The target is an FHA domain-containing protein from a Gammaproteobacteria bacterium.

Target sequence: MAKLILTHDGVNLRDYPLDKDRVSLGRKPENEIQLDDAAVSSTHVVFDRVESSYLEDHYDYYIEDMNSTNGTMVNAIGVDRQLLKHGDVVQVGKHKFLFDSGTGELAETAIYLPDND

Starting nanobody, numbered sequentially along the chain: EVQLVESGGGLVRAGGSLRLSCAASLRTSRLSIDAMGWFRQDPGKEREFVAAIFWIDGGTSYPDSVKGRFTISKDNARNAVYLQMNNLKPEDTAVYYCAVLAKNTVTSDLDMYWGQGTQVTVSS

Predicted complex (target, then binder):
Amino acid sequence: MAKLILTHDGVNLRDYPLDKDRVSLGRKPENEIQLDDAAVSSTHVVFDRVESSYLEDHYDYYIEDMNSTNGTMVNAIGVDRQLLKHGDVVQVGKHKFLFDSGTGELAETAIYLPDND
Amino acid sequence: EVQLVESGGGLVRAGGSLRLSCAASLRTSRLSIDAMGWFRQDPGKEREFVAAIFWIDGGTSYPDSVKGRFTISKDNARNAVYLQMNNLKPEDTAVYYCAVLAKNTVTSDLDMYWGQGTQVTVSS
Repeated sequence: MAKLILTHDGVNLRDYPLDKDRVSLGRKPENEIQLDDAAVSSTHVVFDRVESSYLEDHYDYYIEDMNSTNGTMVNAIGVDRQLLKHGDVVQVGKHKFLFDSGTGELAETAIYLPDND
Repeated sequence: EVQLVESGGGLVRAGGSLRLSCAASLRTSRLSIDAMGWFRQDPGKEREFVAAIFWIDGGTSYPDSVKGRFTISKDNARNAVYLQMNNLKPEDTAVYYCAVLAKNTVTSDLDMYWGQGTQVTVSS
């Protein structure tokens, strides 16, 4: 299961599962992820999961900024809409999140080494 | 500044229970609590996350090692958190540190503050 991990100074504080096709993040309580952060817009960013065309039972996860006042950063670079990769650092206002794809790349790589060279 | 006062540690046999308490004193009106929680540390090891609770929604977080055995709760009026630790195991032996993630209400900057720690010892 893919998730966002709220972090602060290298400390992992909370997991937010990305278990719906769309998860919203913002200051208002109707967001699935609510932040107490004045630099965060009412609905700041959404996370969309889309079934992969190439891997059965896998999802691609996209982040999309919803015309926020202060913008959304991925790995310190401002984004409008972008595919998330395992280990990406998302910043919204003063809060930082680590994107965990949930596939455990080292374990998955060991399982999926192809023999059909 | 933020001051944290922990209590409730001690010696207990395996399978027993303890309840830790921590109260935060915020010395300025420009700070508010975003989250409070507990970490633990064995000598010679890095601090391990144990539990957190968030003020915005009351959401809680635990690692798998304590999930189902430990429960964090809060008292907003006292700026306090409590950690109920059940079915304690010898590997739970550690110094338990209270922590607060405080938000500056003007700048939204976040800072983490730590207590002095309380010893929990679980004998087999």

All structures and outcomes here come from computed predictions, not from measurements of binding.

## Candidate 1

What does L101F+K103Q do in the binder's CDR3? Predicted binding is improved. F101 keeps leucine's contact with target H8 and also reaches L13. Q103 trades lysine's salt bridge with target D36 for a hydrogen bond to D37. Either substitution could be responsible, and both enter the parent, the best design so far.

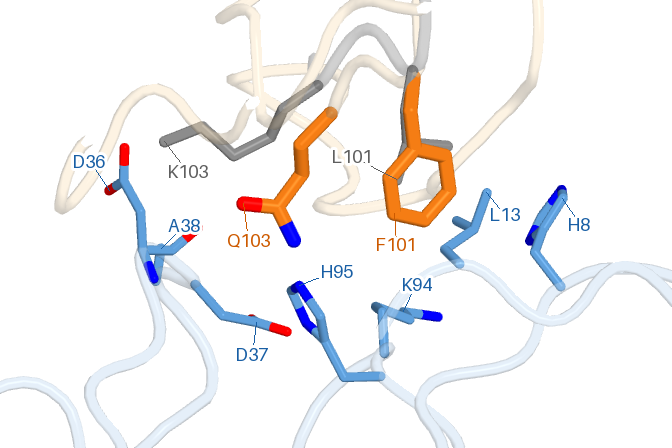
L101F+K103Q near target H8, L13, D36 and D37, with old side chains gray, new ones orange and target residues blue. Here and below, any dashes link polar atoms that lie close in one sampled model; the text counts only contacts that most of the models share.

## Candidate 2

What happens on adding S32R+D34Y+F54V? Predicted affinity increases, and this becomes the parent. Where serine only grazes target D36, R32 forms a salt bridge and hydrogen-bonds to its backbone. Y34 retains a hydrogen bond to target H95 and adds nonpolar contact with L6 and L13. The smaller V54 gives up target L6, and the binder shifts, bringing its A35 and A52 against L13. No single substitution can take the credit.

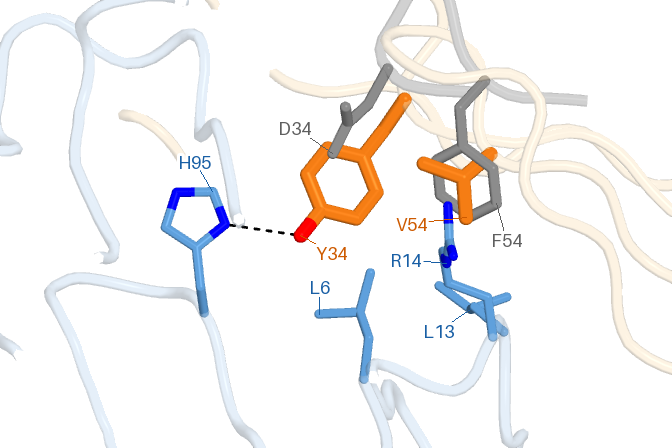
D34Y+F54V beside target L6, L13, R14 and H95.

## Candidate 3

How does CDR3 respond to S108D+D109E? The modelled interface deteriorates sharply. D108 gains a salt bridge with target K94, but replaces serine's hydrogen bond to D37 with a close pairing of negative charges. Meanwhile E109 loses aspartate's bridge to target K94. That loss and the likely repulsion may both contribute.

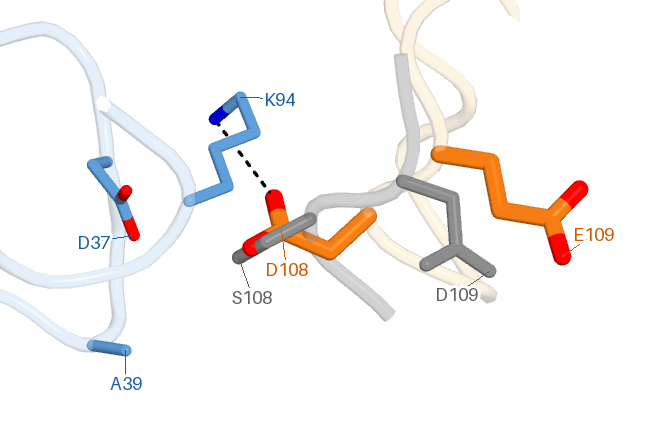
S108D+D109E with target D37, A39 and K94.

## Candidate 4

What about two aromatic side chains, R32Y+Q103W? Predicted binding is greatly reduced. The binder cannot be placed reliably, so its new contacts are unknown. In the parent, R32 and Q103 bond to target D36 and D37, an acidic pair that bulky, uncharged rings may suit poorly.

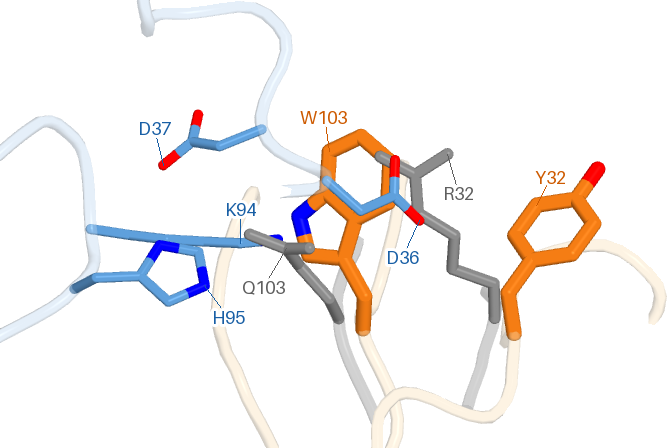
R32Y+Q103W near target D36, D37, K94 and H95.

## Candidate 5

What follows from removing one hydroxyl with S108A? The candidate is predicted to bind far more weakly. Serine hydrogen-bonds to target D37 and rests against K94, whereas alanine hardly reaches either. Binder Q103 also loses its bond to D37, suggesting that the hydroxyl helps hold this part of CDR3 in place.

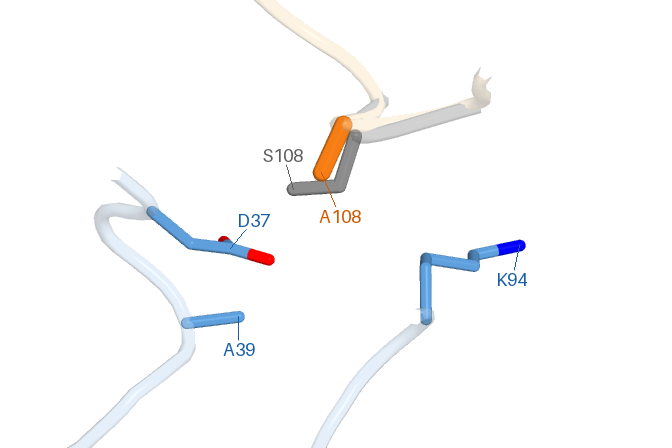
S108A beside target D37, A39 and K94.

## Candidate 6

How does D109F fare? Predicted affinity decreases steeply, and no dependable binding arrangement emerges. Phenylalanine cannot replace aspartate's salt bridge with target K94, so the lost charge pairing is a plausible cause.

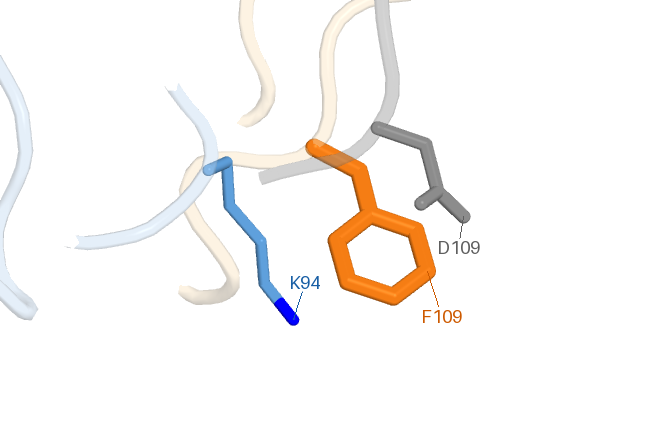
D109F with target K94.

## Candidate 7

What is the effect of Y34D+Q103I? The pair is predicted to be severely damaging. D34 still hydrogen-bonds to target H95 but lacks the ring's contacts with L6 and L13. I103 touches target D37 without glutamine's hydrogen bond. Binder A35 and V54 also lose contact with L13, so poorer coverage of the target's leucines may be part of the cost.

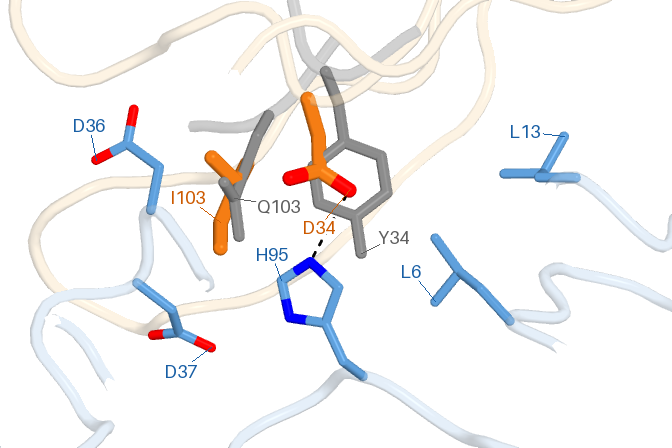
Y34D+Q103I among target L6, L13, D37 and H95.

## Candidate 8

Where does R32Q+G59T+L110W lead? Predicted binding falls far below the parent's, with the binder's placement unresolved. Glutamine removes the charge paired with target D36, threonine adds bulk near L13 and R14, and tryptophan may crowd H8. Their effects cannot be separated.

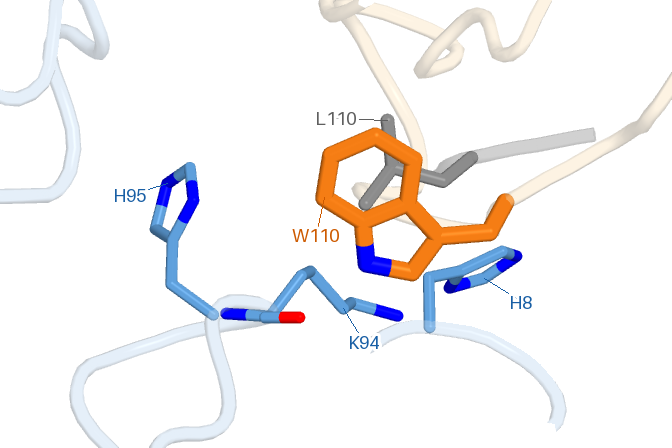
L110W laid onto the parent's pose, near target H8, K94 and H95.

## Candidate 9

What should we expect from A52T+S61E+L110M? The modelled interface deteriorates markedly. T52 adds a hydrogen bond to the backbone of target L13, and the M110 backbone bonds to target H8. However, E61 trades serine's bond to the target's N12 backbone for one at D15, bringing like charges together. Binder A35, F49 and D57 also lose packing, and these costs may outweigh the new bonds.

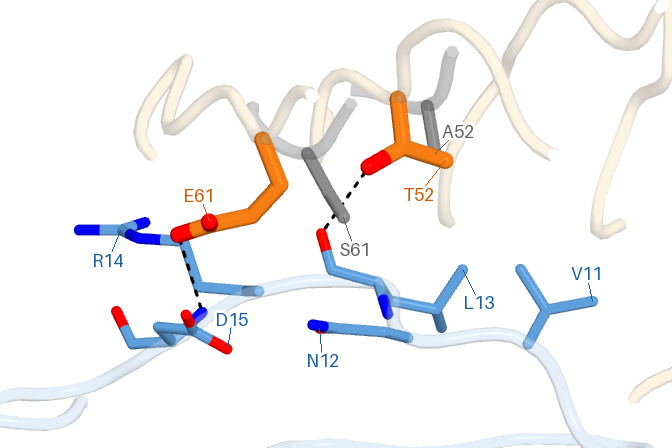
A52T+S61E along target V11, N12, L13, R14 and D15.

## Candidate 10

What does the change of branching in L110I do? It is predicted to be advantageous and joins the parent. Isoleucine lies against target H8, as leucine does, and adds a hydrogen bond from its backbone. That bond also appears with leucine in candidate 1, so the contacts do not fully explain the gain.

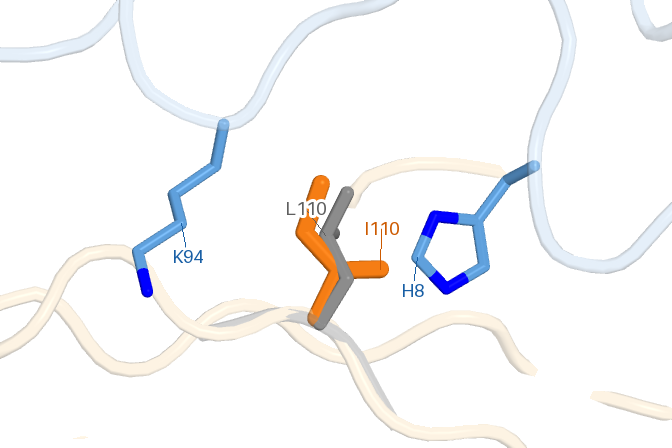
L110I beside target H8 and K94.

## Candidate 11

How does S108H compare with the parent? Predicted binding is essentially unchanged, and the parent keeps serine. Histidine preserves the hydrogen bond to target D37 while leaning against D37 and A39. Since alanine and aspartate both lack that bond, it seems to matter more here than size.

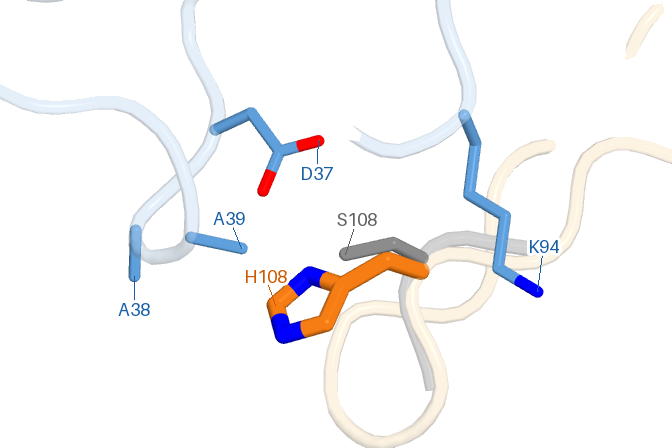
S108H with target D37, A38, A39 and K94.

## Candidate 12

What comes of R32Y+A52Y+D109Q? Predicted affinity decreases drastically, leaving no trustworthy geometry. The parent's salt bridges to target D36 and K94 both lose their charged partner, and a large ring replaces the alanine against L13. Any of these could contribute.

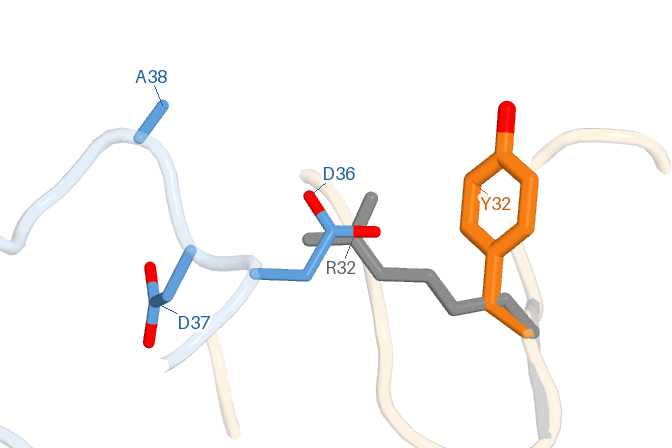
R32Y overlaid on the parent's pose, near target D36, D37 and A38.

## Candidate 13

How does the binder take Y34H+D57P+G59R? It is predicted to bind much more weakly, and its position is uncertain. Histidine may cover target L6 and L13 less well than tyrosine. Proline cannot reproduce aspartate's salt bridge to target R14 or hydrogen bond to Y16, and the new arginine could repel R14.

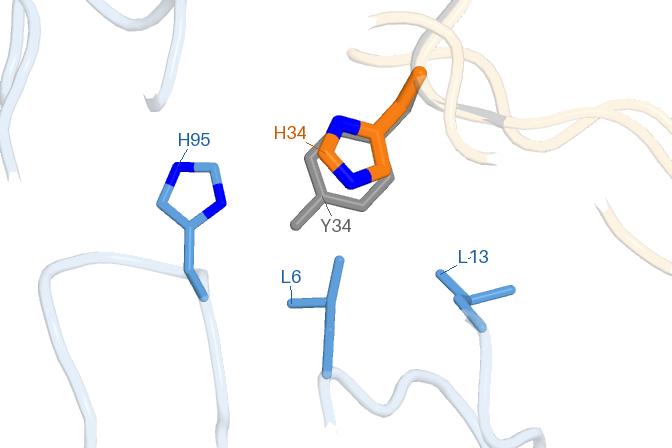
Y34H placed on the parent's pose, with target L6, L13 and H95.

## Candidate 14

And Y34L+D57E+G59N, at the same positions? Predicted binding is again heavily reduced, with no reliable contacts to explain it. Leucine lacks the hydroxyl that bonds to target H95. Glutamate keeps the charge facing target R14 but lengthens its reach, and asparagine replaces a flexible glycine nearby.

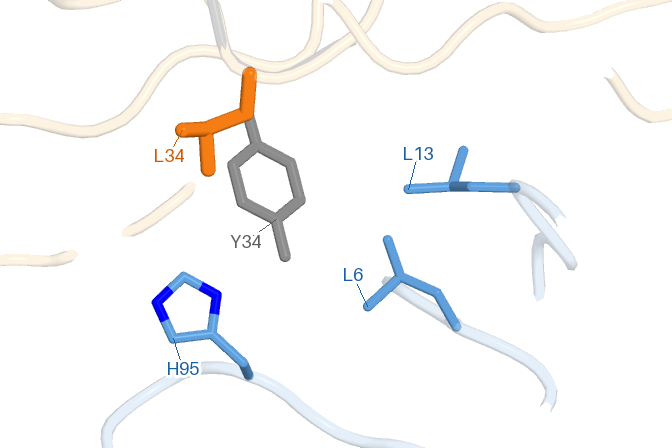
Y34L superimposed on the parent's pose, beside target L6, L13 and H95.

## Candidate 15

What does R32G+A35P+F101Y bring? The modelled interface deteriorates severely, and the binder has no well-defined placement. Glycine removes the side chain that pairs with target D36. Proline may distort CDR1 beside target L13, while tyrosine adds a polar hydroxyl where phenylalanine meets H8, V11 and L13.

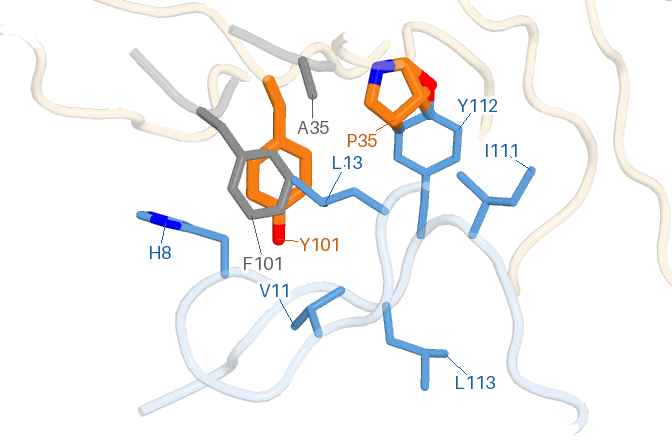
A35P+F101Y near target H8, V11, L13 and Y112.

## Candidate 16

What happens with V54E alone? It is predicted to be highly damaging. Valine in the current parent touches target L6, L13 and R14, while glutamate's contacts cannot be established. Pairing with R14 might look attractive, but burying a charge beside two leucines probably costs more.

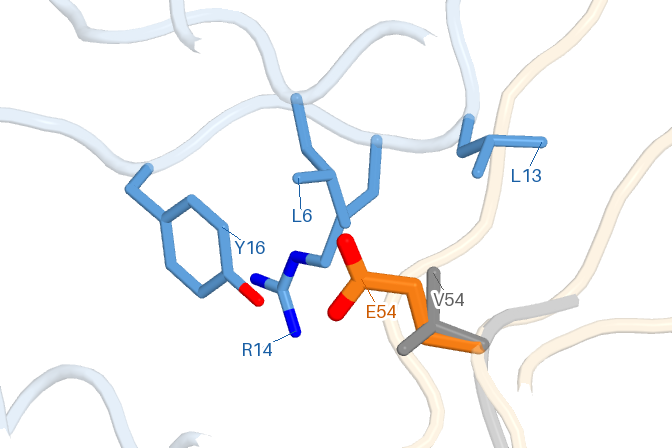
V54E laid onto the parent's pose, among target L6, L13, R14 and Y16.

## Candidate 17

How does Y34F+S61D+D109E turn out? Predicted affinity decreases, plainly but less steeply than with V54E. F34 keeps the ring's contacts with target L6, L13 and H95 but loses the hydrogen bond to H95. D61 loses serine's bond to the target's N12 backbone. E109 retains the bridge to target K94 this time, so the missing hydrogen bonds are plausible causes, though none of the substitutions is isolated.

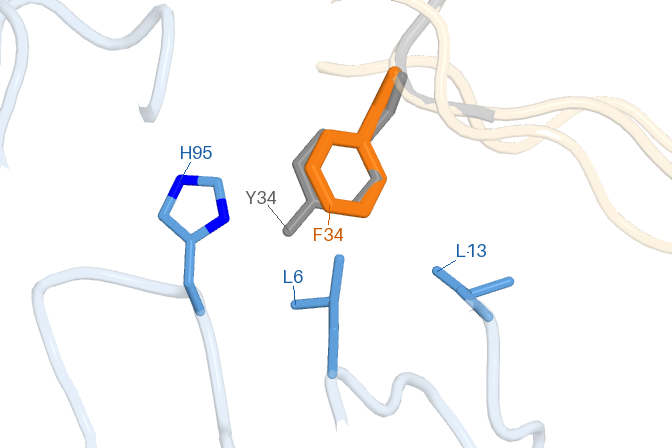
Y34F with target L6, L13 and H95.

## The resulting design

Candidate 10 is the best overall. It carries S32R+D34Y+F54V+L101F+K103Q+L110I and is predicted to bind far more tightly than the starting nanobody.

Final sequence: EVQLVESGGGLVRAGGSLRLSCAASLRTSRLRIYAMGWFRQDPGKEREFVAAIVWIDGGTSYPDSVKGRFTISKDNARNAVYLQMNNLKPEDTAVYYCAVFAQNTVTSDIDMYWGQGTQVTVSS

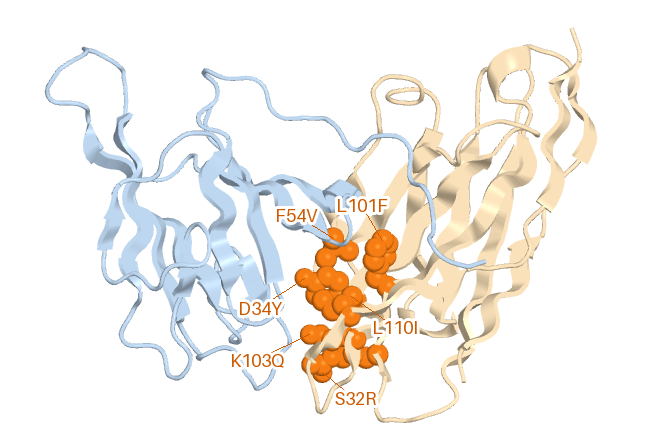
The final complex, with the target pale blue, the binder pale orange and side chains that differ from the start as orange spheres.

What, then, does this target want? Over its strand residues L6, H8, V11 and L13, the predictions favor largely nonpolar coverage: binder rings at Y34 and F101, small residues at A35 and A52, and branched ones at V54 and I110. Framework residues such as F39 and W114 also meet target Y112, though they remain untested.

Around that patch, the predictions favor matched charges, with binder R32, D57 and D109 facing target D36, R14 and K94, respectively. They also favor hydrogen bonds from binder Y34 to target H95, S61 to the N12 backbone, and Q103 and serine or histidine at 108 to D37.

The clearest things to avoid, each predicted to be damaging on its own, are a negative charge at binder position 54, loss of hydrogen bonding at 108, and a nonpolar ring at 109. Combined substitutions suggest, less firmly, avoiding the loss of binder R32 or Y34 and keeping new acidic side chains away from target D15 and D37.